Student: One residue catches my eye on this target: a positively charged arginine on a strand, with leucines and valines around it. The protein is cellulose synthase from Burkholderiales, or perhaps one domain of it, and the binder is a nanobody.
Target sequence: MSKFSSVIQILLVETNTSKALNPKTNEPYVSTQARAILLGEDGTPVTVGRLRVPRALVDVVKPGTFTAAFTLGVPDFGDDKGDIVAQLTGLSPVVSRAAPAAPTK
Starting nanobody: QVQLVESGGGVVQPGRSLRLSCAASGSTFRTIAVGWYRQAPGKQRELVASILSSIGLTNYADSVKGRFTISRDNSKNTMYLQMNSLKPEDTAVYYCYAFVVRIYPNGEVESFDYWGQGTQVTVSS
Which residue is that, and what faces it?

Tutor: It's the target's R35, numbered, like everything here, by simple position along the chain shown. In the starting design, the backbone of G107, in CDR3, hydrogen-bonds to it, and V109 packs against it along with the target's L11 and V48. Elsewhere, CDR1 and CDR3 lean on the target's I37 and P45, while CDR2 covers L39, T65 and V94. One caution: nobody has measured binding here, and both the structures and the effects we discuss are a structure prediction model's output.

Student: Then let me start with S54E. S54 sits in CDR2 and hydrogen-bonds to the target's T65. Up, down, or flat: binding after this edit?

Tutor: Up, by prediction, so E54 joins the baseline. It keeps the hydrogen bond to T65 and also packs on the target's Q9. The likely reason is reach: glutamate is longer than serine and still polar, which suits two polar neighbors.

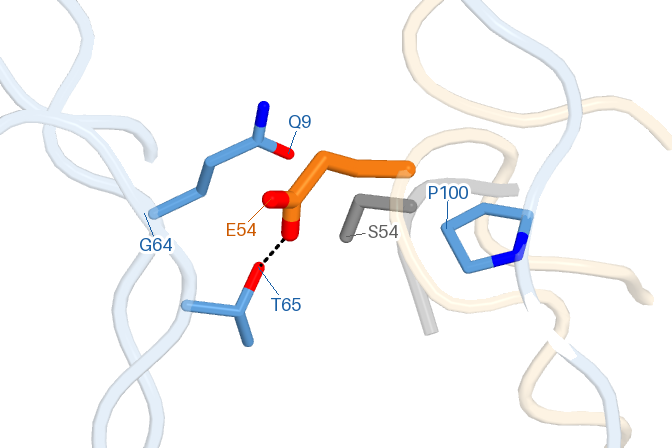
S54E in close-up, with the old side chain in gray, the new one in orange and the target's Q9, G64, T65 and P100 in blue. Only one of the repeated predictions is pictured each time, with dashes for its possible hydrogen bonds; some don't hold up in repeat predictions, and the text doesn't count them.

Student: The next mutant combines G56F in CDR2 with Y97G and G107D in CDR3. G56 only grazes the target's S96 and A98, Y97 brushes P45, and G107 lies close to L12, E14 and R35. How would you describe the impact of these edits on binding?

Tutor: Strongly negative, most likely, so the baseline stays put. The model finds no placement it trusts, so there are no new contacts to read. A negative charge at 107 would sit near the target's E14, which may hurt, but with three edits together I can't assign the blame.

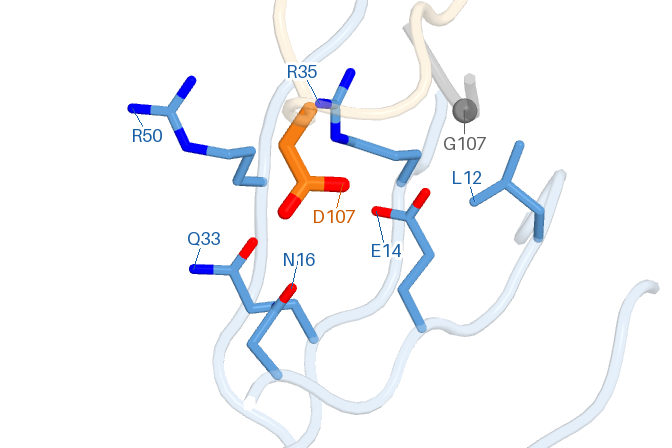
G107D laid onto the earlier design's pose, near the target's L12, E14, N16, Q33, R35 and R50.

Student: Now four edits: A33F and V34M in CDR1, S53L in CDR2 and V109I in CDR3. A33 packs on the target's P45, and V109 on L11, R35 and V48. V34 and S53 have no steady contact. Rate the set: helps, hurts, or neutral?

Tutor: Helps, the model predicts, and all four edits enter the baseline. F33 now covers the target's G43 and T44 as well as P45, and I109 adds L12 to its old partners. M34 and L53 still touch nothing steadily. There are losses too: L47 leaves T44, I55 leaves S96, and a salt bridge from the binder's E108 to R35 disappears. More nonpolar surface at 33 and 109 plausibly outweighs them, though the edits aren't separated.

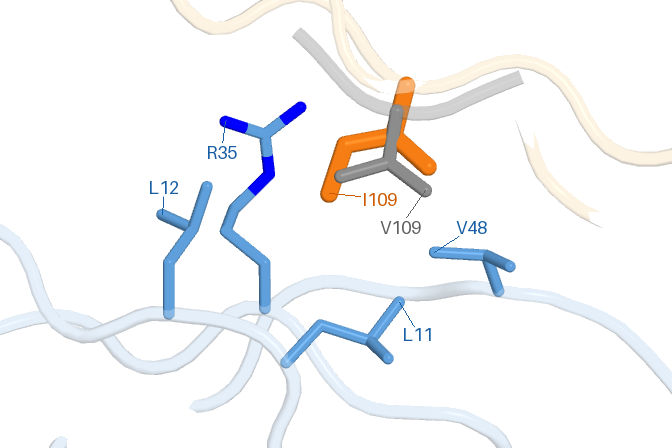
V109I in close-up, beside the target's L11, L12, R35 and V48.

Student: T58S is a single edit in CDR2, where T58 just grazes the target's P100. Is it a neutral change as far as binding goes?

Tutor: Yes, neutral by prediction, and the baseline keeps T58. S58 loses even that light touch on P100. Serine is only slightly smaller than threonine, and there was little contact to lose.

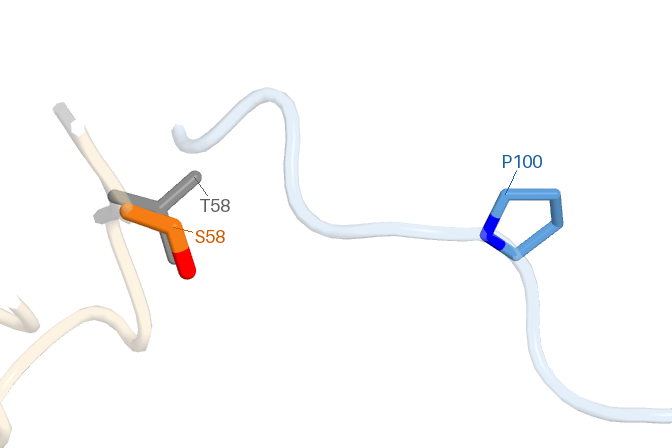
T58S in close-up, with the target's P100.

Student: Next come L52K in CDR2 and F99L, E108F and I109V in CDR3. L52 packs on the target's L39, F99 on I37 and P45, and I109 on L11, L12, R35 and V48. E108 now has no steady contact. Is this mutant worth pursuing for binding?

Tutor: No, it's predicted to bind far worse, and the baseline is unchanged. Again the model offers no dependable pose, so the new contacts are unknown. L52K would set a charged side chain against greasy L39, a plausible problem, but any of the four edits could be responsible.

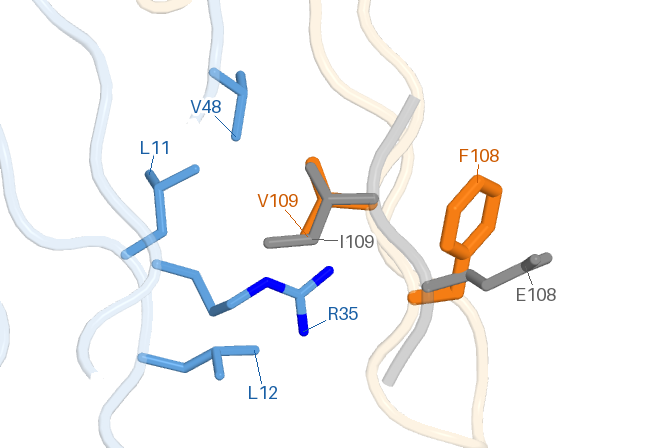
I109V and E108F laid onto the earlier design's pose, near the target's L11, L12, R35 and V48.

Student: Consider F33I, E54L and I103V. F33 covers the target's G43, T44 and P45. E54 packs on Q9, and its side chain hydrogen-bonds to T65, including T65's backbone. I103, in CDR3, skims L12. Is this mutant worse at binding than the running best?

Tutor: Yes, far worse in the model's view, so none of it is kept. I33 holds only P45, L54 merely grazes Q9 and T65, and V103 skims L12 as before. L47 regains T44 and N59 picks up D42, without rescuing the mutant. A leucine can't replace glutamate's hydrogen bonds, which may be part of the cause, alongside the smaller side chain at 33.

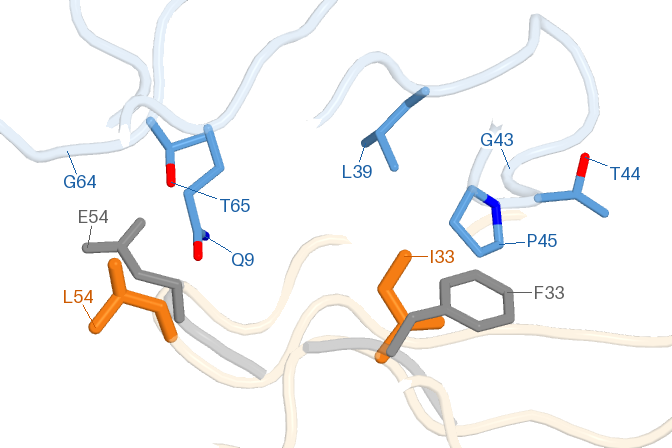
F33I and E54L in close-up, around the target's Q9, L39, G43, T44, P45, G64 and T65.

Student: T28I is a lone edit in CDR1, and T28 has no steady contact with the target. Up, down, or flat: binding after it?

Tutor: Flat, as predicted, and T28 stays in the baseline. I28 doesn't touch the target steadily either, so swapping a polar side chain for a greasy one probably has nothing to act on.

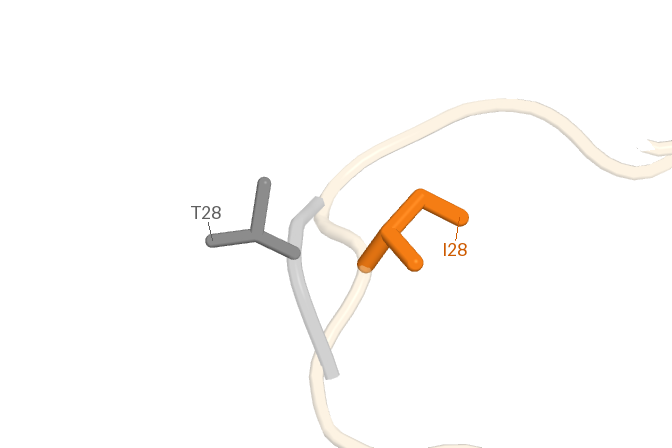
T28I in close-up, with no target residue near enough to be drawn.

Student: This one adds bulk in several places: I55F and L57Y in CDR2, V101I and S111F in CDR3. I55 packs on the target's T65 and V94, and its backbone hydrogen-bonds to S96. L57 grazes V94 and S96, V101 grazes L11, I37 and V48, and S111 grazes V48. How would you describe the impact on binding?

Tutor: Negative, most likely, so the baseline stands. Y57 does pack on V94 and S96, I101 on L11, and F111 on T47 and V48. But F55 now packs on G64 instead of its old partners, E54 loses both Q9 and its hydrogen bond to T65, and I109 loses L11. The added bulk may be pushing good contacts out of place, though I can't say which edit does it.

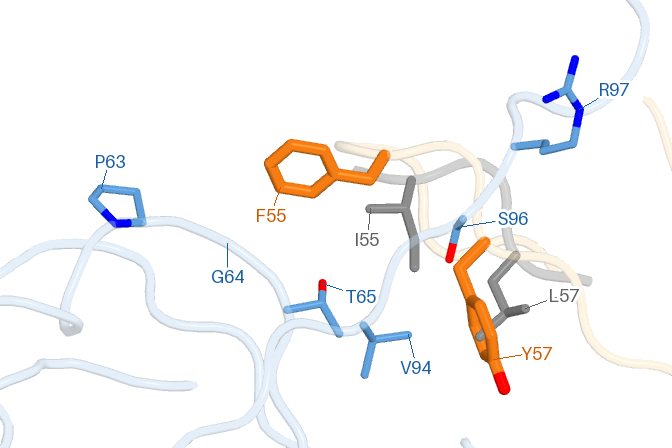
I55F and L57Y in close-up, near the target's P63, G64, T65, V94, S96 and R97.

Student: G56R stands alone. G56, in CDR2, lightly touches the target's S96, A99 and P100. Rate G56R: helps, hurts, or neutral?

Tutor: Neutral, by prediction, and G56 remains. R56 only skims S96, while L47 gains T44. Such a large, charged side chain making so little contact suggests that it points mostly away from the target.

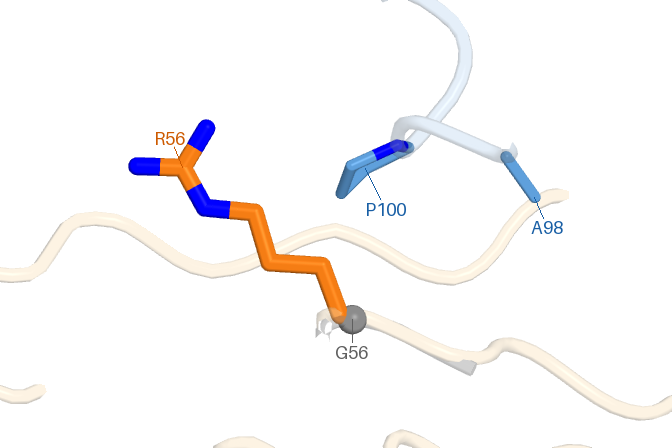
G56R in close-up, with the target's A98 and P100.

Student: What about F33A, M34V, E54S and I109V, which put the starting residues back at four positions? F33 covers G43, T44 and P45 of the target, E54 has Q9 and T65, I109 has L11, L12, R35 and V48, and M34 has nothing steady. Is that a neutral change as far as binding goes?

Tutor: No, it's detrimental, the model expects, and the baseline keeps its residues. A33 is left with P45 alone, V109 gives up L12, and V34 still has no steady contact. S54 hydrogen-bonds to both Q9 and T65. L47 regains T44, and E108 regains its salt bridge to R35, yet the mutant still falls. The loss of nonpolar surface at 33 and 109 is a reasonable suspect.

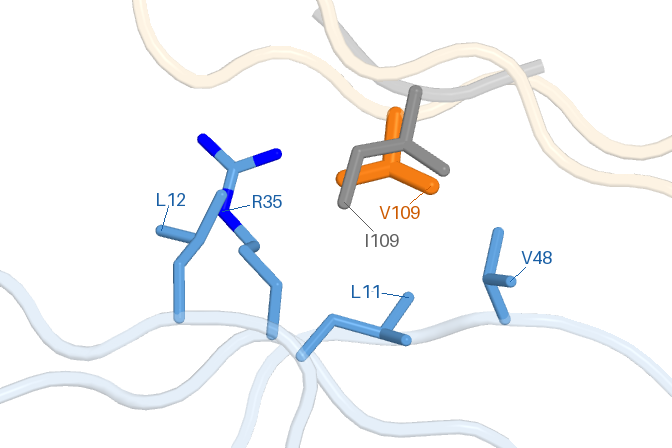
I109V in close-up, beside the target's L11, L12, R35 and V48.

Student: Another four: F33L, E54Q, G56D and L57P. F33 and E54 hold the contacts you've just described, G56 grazes S96, A99 and P100 of the target, and L57 grazes V94 and S96. Is this mutant worth pursuing for binding?

Tutor: No, it's predicted to bind far worse, and the baseline doesn't move. With no reliable pose, there are no new contacts to compare. Proline stiffens a backbone, so L57P could disturb CDR2, but the other three edits are equally open to suspicion.

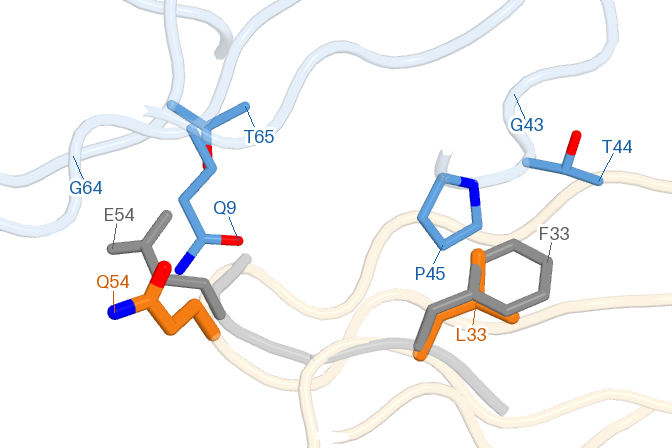
F33L and E54Q laid onto the earlier design's pose, near the target's Q9, G43, T44, P45, G64 and T65.

Student: Now G56E in CDR2, with S111V and D113N in CDR3. G56 has those same light touches, S111 grazes the target's V48, and D113 has no steady contact. Is this mutant worse at binding than the running best?

Tutor: No, it's better, according to the prediction, so E56, V111 and N113 enter the baseline. V111 now packs properly on V48, a greasy side chain meeting another, and that's the clearest candidate for the gain. E56 and N113 have no steady contact, so the structure doesn't show what they add, if anything.

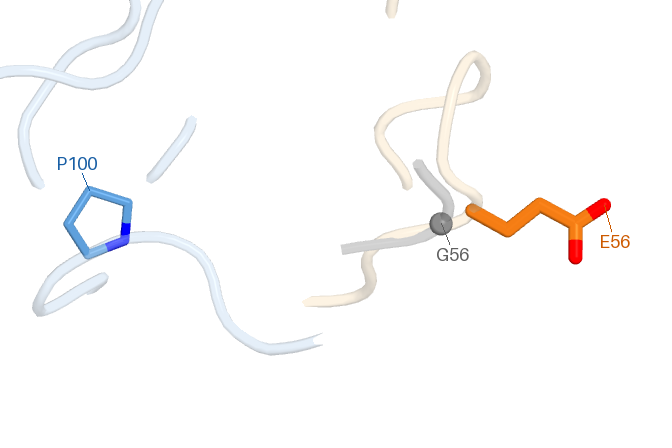
G56E in close-up, with the target's P100.

Student: From there, L52I and N59Q in CDR2, G107F and V111I in CDR3. L52 packs on the target's L39, N59 grazes D42 and G43, the backbone of G107 hydrogen-bonds to R35, and V111 packs on V48. Up, down, or flat: binding after these edits?

Tutor: Down, by prediction, and the baseline holds. I52 only grazes L39, along with Q9 and G43. The side chain of Q59 gains a hydrogen bond to G43's backbone, F107 packs on L12, and I111 stays on V48. What goes missing is the backbone hydrogen bond to R35. Phenylalanine is far bulkier than glycine, so it may not fit there without disturbing that bond.

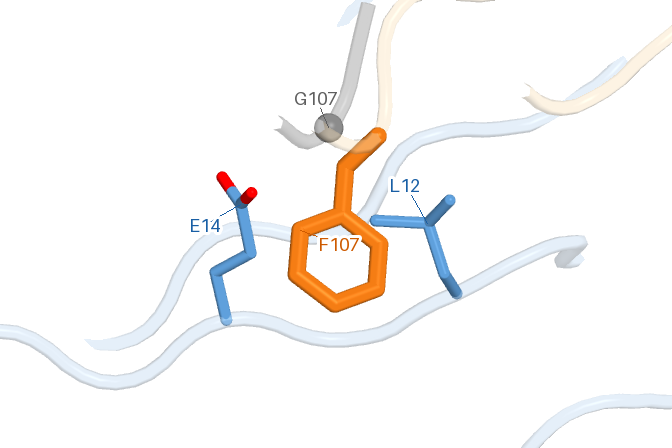
G107F in close-up, near the target's L12 and E14.

Student: Next: R30Q in CDR1, with L52N, L57F and N59L in CDR2. R30 grazes the target's Q9 and L11, L52 packs on L39, L57 now packs on R97, and N59 grazes D42 and G43. How would you describe the impact on binding?

Tutor: Strongly negative, most likely, so nothing carries forward. The whole pose shifts. Q30 grazes only Q9, N52 barely reaches Q9 and L39, and F57 loses R97. L59 does pack on D42, but I55 loses V94. Polar asparagine is a poor match for L39, which may contribute, though four edits moved at once.

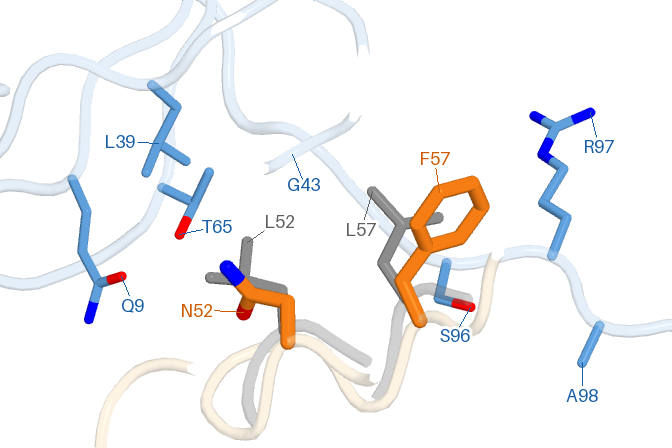
L52N and L57F in close-up, around the target's Q9, L39, G43, T65, S96, R97 and A98.

Student: F33Q is a single edit. In the current baseline, F33 packs on the target's T44 and P45. Rate it: helps, hurts, or neutral?

Tutor: Hurts, and badly, the model predicts; F33 stays. The side chain of Q33 hydrogen-bonds to G43's backbone and still packs on P45, but it loses T44. The new hydrogen bond apparently doesn't repay the loss of a large aromatic face. Here no other edit clouds the reading.

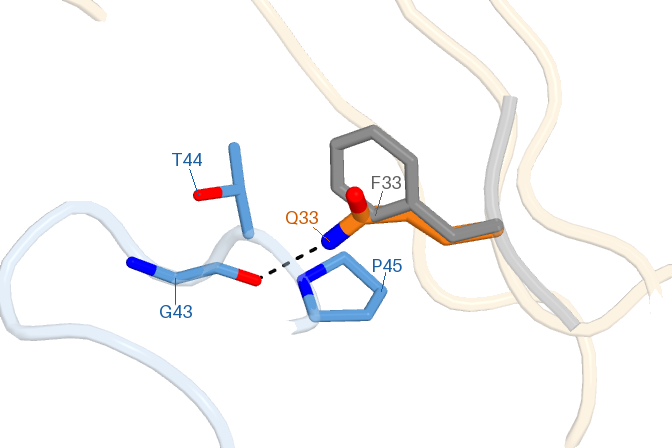
F33Q in close-up, with the target's G43, T44 and P45.

Student: And F33L together with N59D and I103V? F33 has T44 and P45 of the target, N59 grazes D42 and G43, and I103 grazes L11 and L12. Is it a neutral change as far as binding goes?

Tutor: No, it's predicted to be highly detrimental, and the baseline is unchanged. L33 keeps P45 but not T44, D59 grazes only G43, and V103 only L12, while E54 gains G64. Leucine lacks phenylalanine's aromatic ring, and D59 brings a negative charge near the target's D42. Either could matter, and the mutant can't tell them apart.

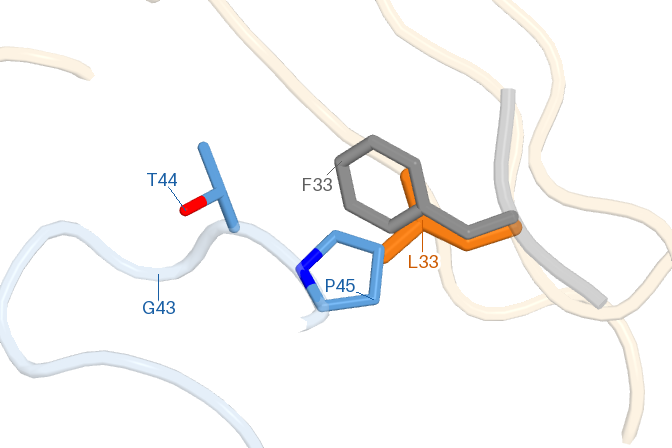
F33L in close-up, with the target's G43, T44 and P45.

Student: I103W is on its own, replacing that same light touch on L11 and L12. Is it worth pursuing for binding?

Tutor: No, the model has it binding worse, so I103 stays. Oddly, W103 packs firmly on L12, and F99 gains T47. The contacts don't explain the drop; tryptophan's size may carry a cost they don't show.

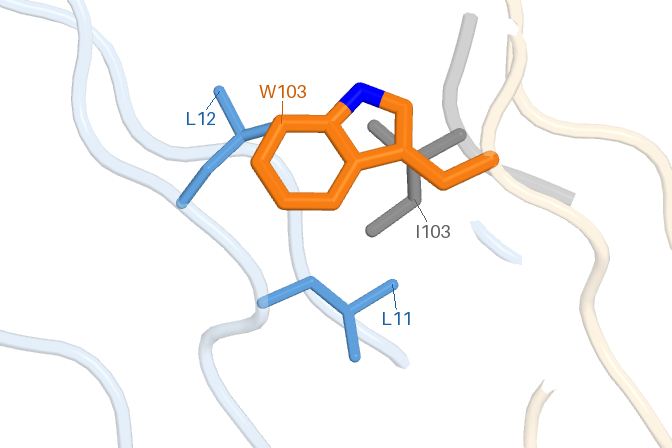
I103W in close-up, with the target's L11 and L12.

Student: Then F33G, L52E and E54L. F33 packs on the target's T44 and P45, L52 on L39, and E54 on Q9 with its hydrogen bond to T65. Is this mutant worse at binding than the running best?

Tutor: Yes, far worse, by prediction, and the baseline survives intact. No believable pose emerges. The set removes the aromatic ring at 33, puts a charge against L39 and strips the polar group from 54. Each is a plausible fault, but they aren't separated.

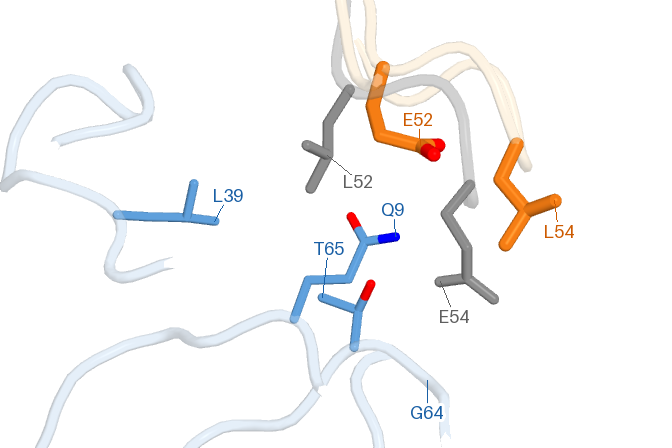
E54L and L52E laid onto the earlier design's pose, near the target's Q9, L39, G64 and T65.

Student: So which design finishes on top?

Tutor: The baseline as it stood after G56E, S111V and D113N joined. It also carries S54E, A33F, V34M, S53L and V109I, and it's predicted to bind far better than the start, with moderate confidence in its interface.
Final design: QVQLVESGGGVVQPGRSLRLSCAASGSTFRTIFMGWYRQAPGKQRELVASILLEIELTNYADSVKGRFTISRDNSKNTMYLQMNSLKPEDTAVYYCYAFVVRIYPNGEIEVFNYWGQGTQVTVSS

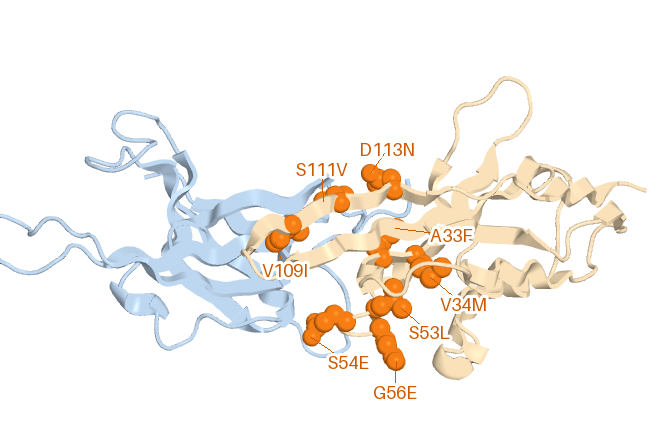
The whole final complex, with the target in pale blue, the binder in pale orange and the side chains that differ from the start as orange spheres.

Student: What does this target want from a binder, then?

Tutor: First, the predictions favor a large aromatic at 33, against the target's T44 and P45. F33Q alone is costly, and mutants with A, I, L or G there also fall, though always with other edits.

At 54, they favor a side chain that's long, polar and negatively charged, to meet Q9 and T65. S54E helps by itself; mutants carrying L, Q or S in place of that glutamate do worse, in mixed company.

For the greasy strands, they favor nonpolar side chains of the right size: leucine at 52 on L39, isoleucine at 109 on L11, L12 and V48, and valine at 111 on V48. K, N, E and even I at 52 all appear in losing mutants, but never alone, and the support for 109 and 111 also comes from combined edits.

Near R35, keeping G107 looks prudent, since its backbone makes the hydrogen bond and both mutants that replace it lose ground. That, too, is unproven in isolation.

What to avoid? Charged or polar side chains against L39, and bulk added merely to gain contact: I103W touches more and is still predicted to be worse. Positions 28 and 58 tolerate the small changes tried, and 56 accepts arginine, so they offer little leverage on this evidence.